The target is a winged helix DNA-binding protein from Hyphomicrobiales.

Target sequence: MKASRAILRADDEAEPADAAAASHASPVTARAGMDRSARIRAMLREHTMRSRLFRGSGLVDPGWNMLLDLMLAHLEGRQLYLSSLCVAAGQPITNGKRRVAQLIADGLVQRETDRADRRRVLVSLTQSGLERLSTYLDQIDRDDTGRRQA

Starting binder sequence: SSEYRKRRNDLLDDVFGDDFPPDITDSEMVAYVLKKYGLDNPTEEQVKKLLKYASDGKIIKFIELLLEIKNQ

All structures here are modeled, and every effect on binding is a prediction rather than a measurement.

With G17E/F20W in the binder, predicted binding comes out about equal to that of the template, the best design so far. E17, in helix 1, rests against target R119, which glycine only grazed. In the following loop, W20 extends the old contact with target K97 to I93 and T94. Binder D14, however, loses its packing on R119, and binder D19 its salt bridge to target R111. Gains and losses may cancel, and the starting design remains the template.

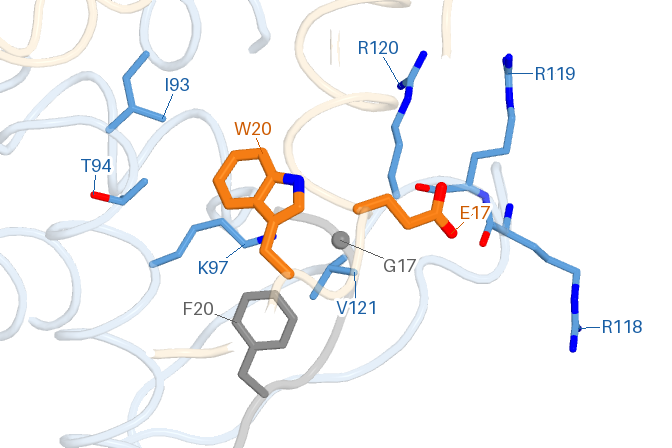
G17E/F20W near target I93, T94, K97 and R119, with old side chains in gray, new ones in orange and target residues in blue. In every panel, a dashed line is a polar contact in that particular model; a bond that most other predictions lack is treated as absent in the text.

The next step is G17A/V47K. Predicted affinity improves. Like glycine, A17 only brushes target R111, R119 and V121, now also grazing K97, and position 47 in helix 3 has no lasting contact with the target. Binder D14 loses its packing on target R119, and binder A54 its backbone hydrogen bond to target I93. The contacts do not explain the gain, although alanine may steady helix 1. Both replacements enter the template.

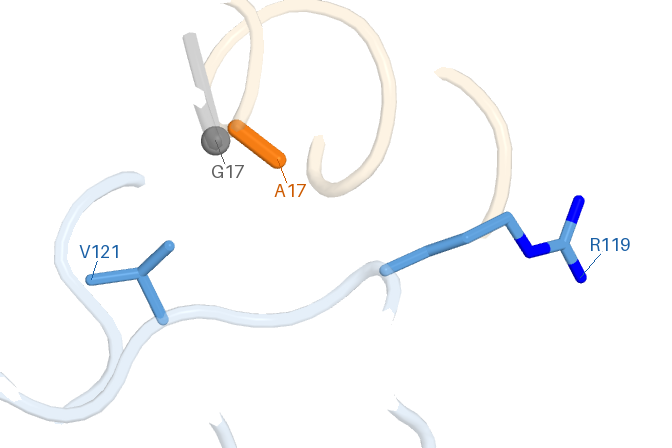
G17A beside target R119 and V121.

D13Y/A17Y is expected to lower affinity. In helix 1, Y13 still lies against target R120 but gives up the aspartate's hydrogen bond to target S83. Y17 packs against target R119, which also gains a salt bridge from binder D14. These additions apparently do not repay the loss of a small acidic group beside an arginine-rich loop, though either tyrosine could be responsible. The template stands.

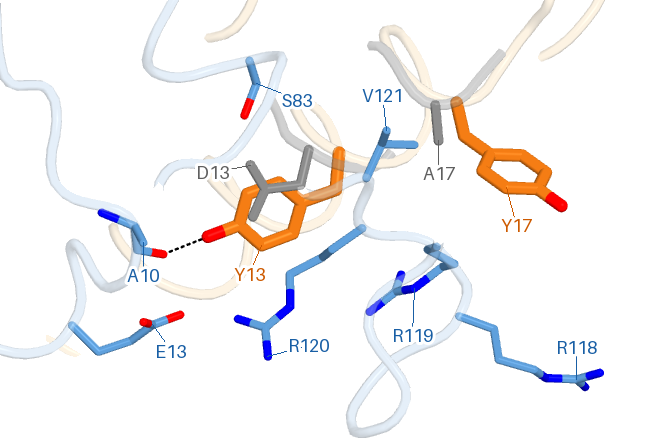
D13Y/A17Y near target S83, R119 and R120.

With F16D/K58G, modeled binding comes out far weaker than for the template, and the binder can no longer be placed reliably. F16, in helix 1, normally sits among target S83, C86, I93 and K97, with a backbone hydrogen bond to K97. Loop residue K58 has no persistent contact. Exchanging a well-packed aromatic ring for a charge is the likelier cause, and the pair is discarded.

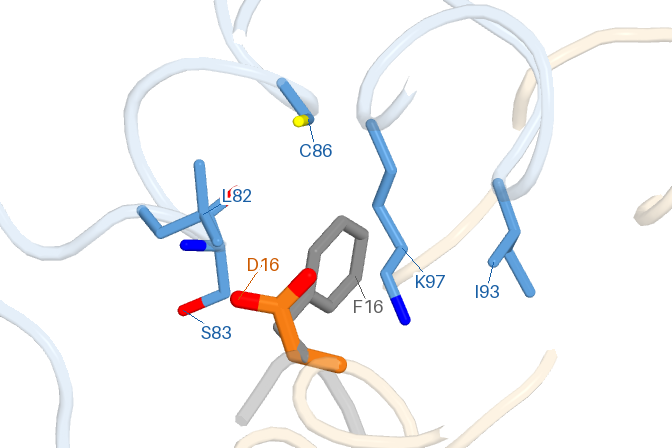
F16D among target L82, S83, C86, I93 and K97.

R5T/L12E follows, and predicted affinity worsens. Binder position 5 makes no stable contact either way. L12, in helix 1, packs against target S83 and V87, whereas E12 hydrogen-bonds to S83 and leaves V87. Binder I60 also loses V87, while binder A54 regains its backbone bond to target I93. The new polar bonds seem a poor exchange for nonpolar cover of the valine, so the template is unchanged.

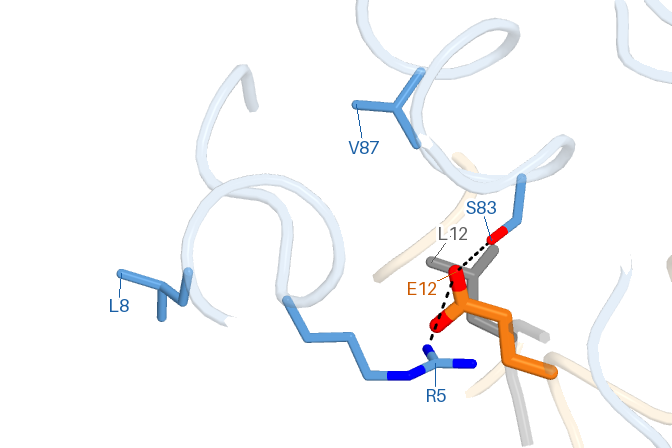
L12E near target S83 and V87.

D14E/K58D is expected to leave affinity about where it is. The longer E14 reaches from helix 1 to pack and form a salt bridge with target R119, which D14 only skims here. Position 58 remains out of steady contact. Binder N9 picks up target R9 and D12, and binder D13 pairs with R9. These added, mostly polar contacts bring no clear predicted benefit, and the pair is not kept.

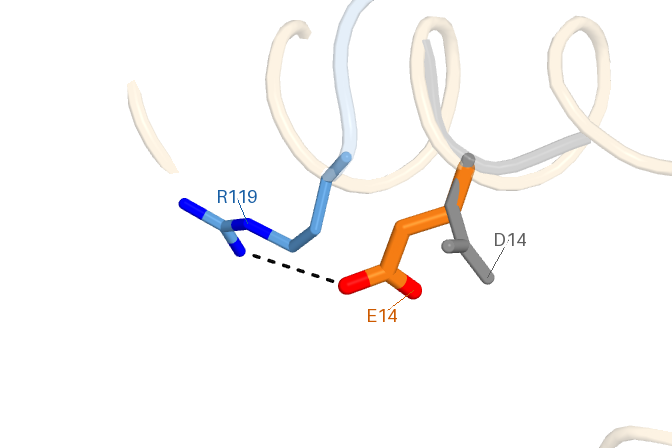
D14E beside target R119.

With T25H/D26N, predicted binding comes out weaker than for the template. Loop residue 25 loses its faint touch on target T94. N26, in helix 2, preserves the aspartate's hydrogen bond to T94, and binder D13 gains a salt bridge to target R120. The contacts offer little explanation, though a neutral amide may be a poorer hydrogen-bond acceptor than a carboxylate. Neither replacement is retained.

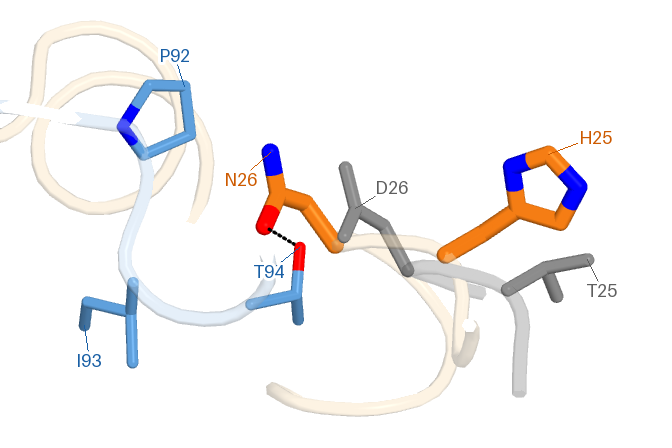
T25H/D26N near target P92, I93 and T94.

Next comes D13F/F20D. Modeled affinity falls. F13 lies against target Y81 and R120 but cannot hydrogen-bond to S83. D20 replaces ring packing on target K97 with a salt bridge, and binder F16 loses its backbone bond to that lysine. Exchanging the acidic and aromatic roles of these positions may disturb both sites, and the template stays.

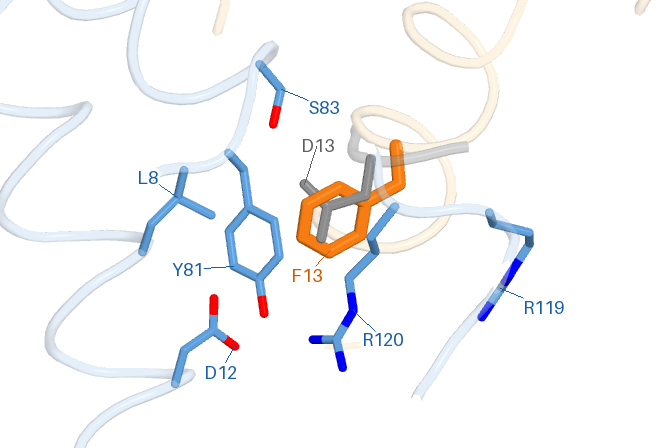
D13F near target Y81, S83 and R120.

D13T/D26W is expected to lower affinity sharply, and the model finds no dependable binding arrangement. The replacements remove two aspartates that hydrogen-bond to target hydroxyls, D13 to S83 and D26 to T94. Tryptophan may also be too bulky for the space beside T94. Their effects cannot be separated, and both are dropped.

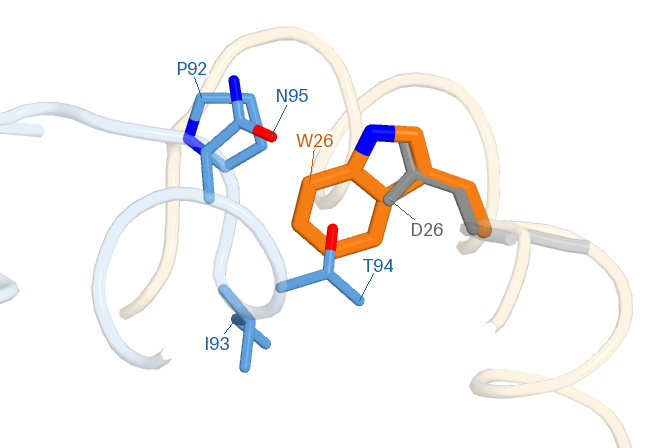
D26W laid onto the earlier design's pose, near target P92, I93, T94 and N95.

With R8F/I60T, computed binding comes out weaker than for the template. Binder position 8 has no steady partner as arginine or phenylalanine. In helix 4, the smaller, more polar T60 scarcely reaches target V87, which isoleucine packs against. Binder L12 loses V87 too, and binder D13 comes close to the like-charged target D117. As with L12E, uncovering V87 is a plausible cost. The template is retained.

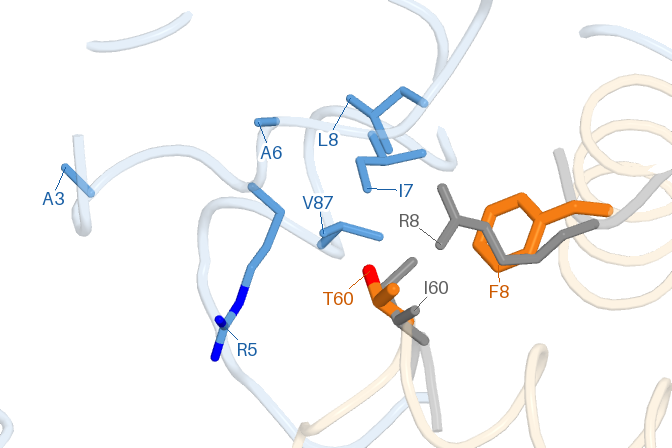
R8F/I60T near target R5, I7, L8 and V87.

The binder next receives R5E/D18F. Predicted affinity rises. Position 5 still has no lasting contact, and loop residue 18 keeps its backbone hydrogen bond to target K97, a bond that needs no particular side chain. With contacts unchanged and the net charge lower by none overall, the source of the gain is unclear. Both replacements are carried forward.

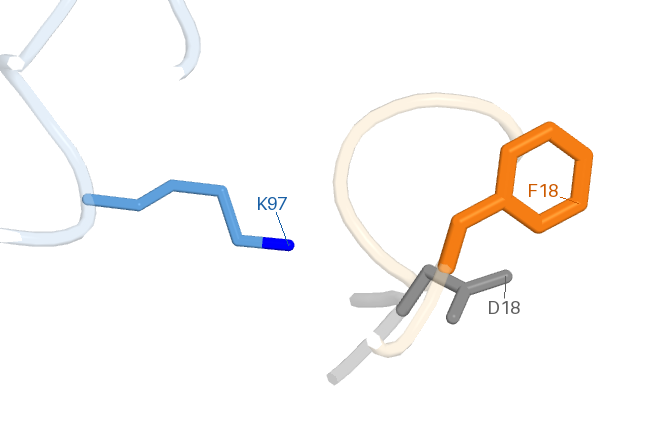
D18F beside target K97.

D14W/G57H is expected to reduce affinity greatly, with no trustworthy placement of the binder. In the current template, D14 forms a salt bridge with target R119, which tryptophan cannot supply. Loop residue G57 lies just against target G90, Q91 and P92, where histidine may lack room. Either change could be disruptive, and neither is kept.

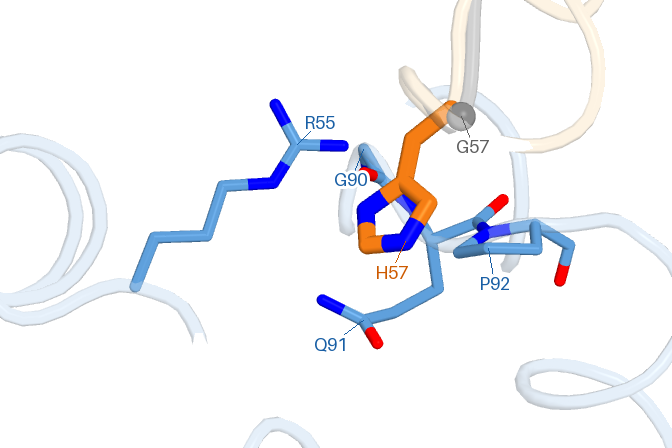
G57H laid onto the earlier design's pose, near target G90, Q91 and P92.

With M29R/I59D, predicted binding comes out far weaker than for the template, and no convincing complex forms in the model. M29, in helix 2, packs against target I93 and T94, while I59, in helix 4, covers C86, V87 and I93. Two charges on this largely nonpolar patch would probably be costly to strip of water. The pair is rejected.

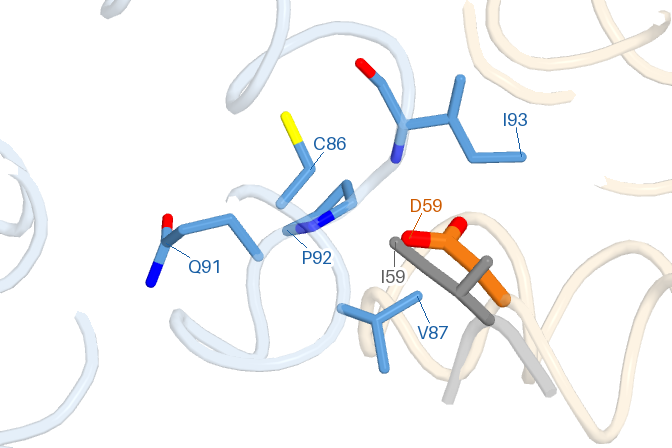
I59D laid onto the earlier design's pose, near target C86, V87 and I93.

The following step is R7Q/V15I, both in helix 1. Predicted affinity is roughly maintained. Position 7 has no regular contact with the target. I15 brushes target I93, as valine does, and now K97 as well. The extra carbon apparently adds little at the rim of the interface, and the template remains.

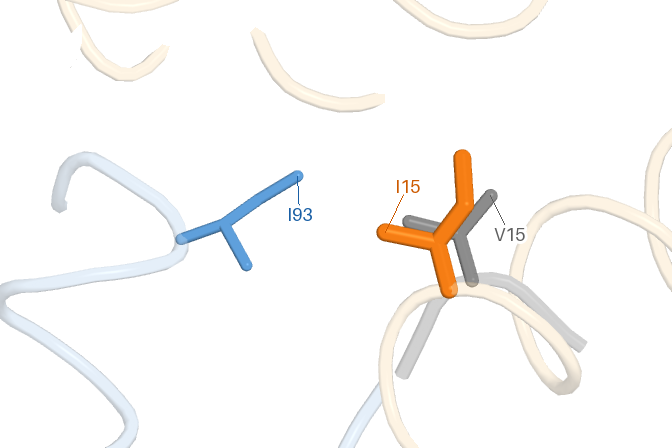
V15I beside target I93.

F18M/P22E is expected to raise affinity. Both loop positions keep their backbone hydrogen bonds, 18 to target K97 and 22 to target R98. Elsewhere, binder D10 gains a backbone bond to target R119. Binder D13 trades its bond to target S83 for a salt bridge with target R5, while approaching the acidic target D117. Added negative charge near a basic surface, or a relaxed loop, may help, but neither replacement is tested alone. This design becomes the template.

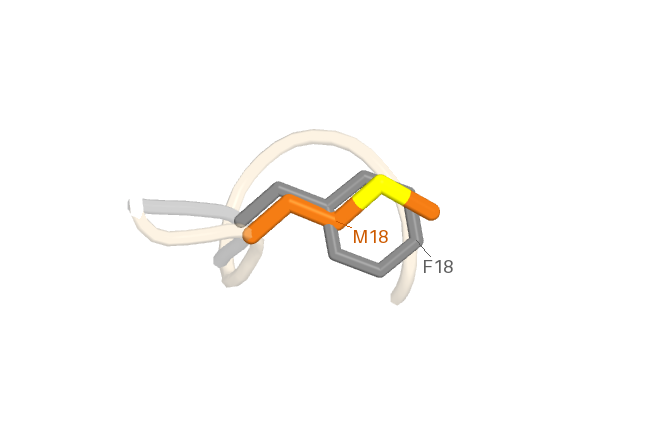
F18M, with no target residue close enough to be drawn.

With F62M/E64D, both in helix 4, modeled binding comes out about equal to that of the template. M62 only grazes target I93, against which phenylalanine packs, and D64 loses a slight touch on target A10. Binder I24 also loses a backbone bond to target R98. These contacts seem to have some slack, but the pair is not adopted.

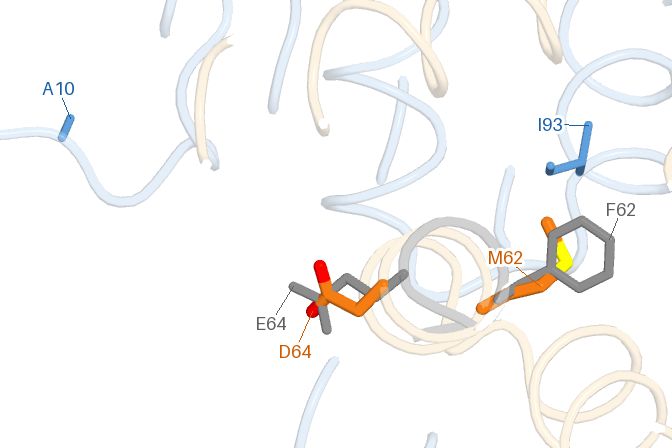
F62M/E64D near target A10 and I93.

Next is D13S/E64H. Predicted affinity declines. S13 still touches target R119 but loses the aspartate's salt bridges to target R5 and R119 and its packing on R120. H64 has no steady contact. Binder D10 swaps its backbone bond to R119 for packing and nears target D117, while binder A17 stops packing on R119. The lost charge at position 13 is the likelier cause, and the template holds.

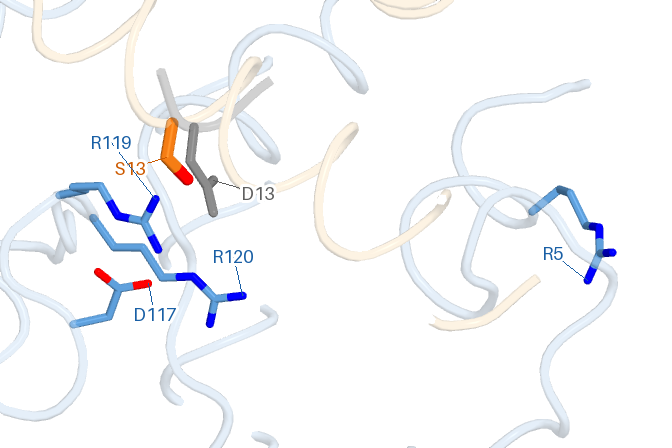
D13S near target R5, D117, R119 and R120.

The best design overall comes from the F18M/P22E step and carries R5E/G17A/D18M/P22E/V47K relative to the start. It is predicted to bind far better than the starting binder, and its interface is modeled with confidence.

Final binder sequence: SSEYEKRRNDLLDDVFAMDFPEDITDSEMVAYVLKKYGLDNPTEEQKKKLLKYASDGKIIKFIELLLEIKNQ

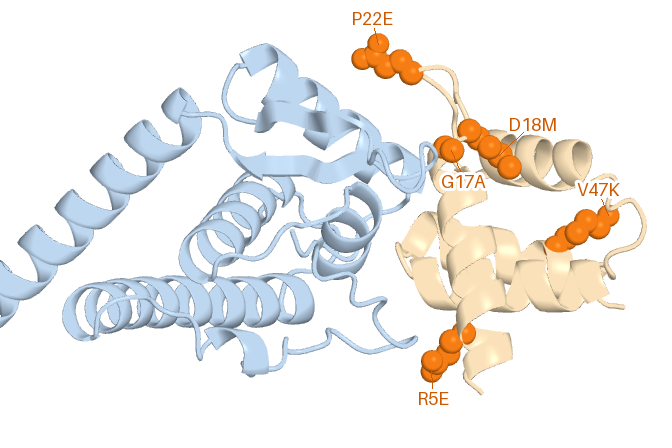
The whole final complex, with the target in pale blue, the binder in pale orange and side chains that differ from the start as orange spheres.

The predictions favor a binder that covers the target's helical patch at C86, V87 and I93 with nonpolar side chains: an aromatic ring at position 16 and aliphatic groups at 59 and 60, flanked by L12 and M29. Position 62 appears to accept phenylalanine or methionine. Every design that puts a charged or polar residue at 12, 16, 29, 59 or 60 is predicted to bind less well, though replacements always come in pairs, so individual roles remain inferences.

Beside this patch, the models favor acidic binder residues at 10, 13 and 14, facing target R119 and neighboring arginines. Aspartate at 13 outperforms every alternative tried, while 14 tolerates glutamate. Binder D26 supplies a hydrogen bond to target T94, and binder residues 18, 22 and 24 hold target K97 and R98 through backbone bonds, with latitude in the side chains at 18 and 22. Alanine at 17 and glycine at 57 suit the models. The changes to avoid are charges in the nonpolar patch, loss of the acid at 13, and bulky rings at 14, 26 or 57.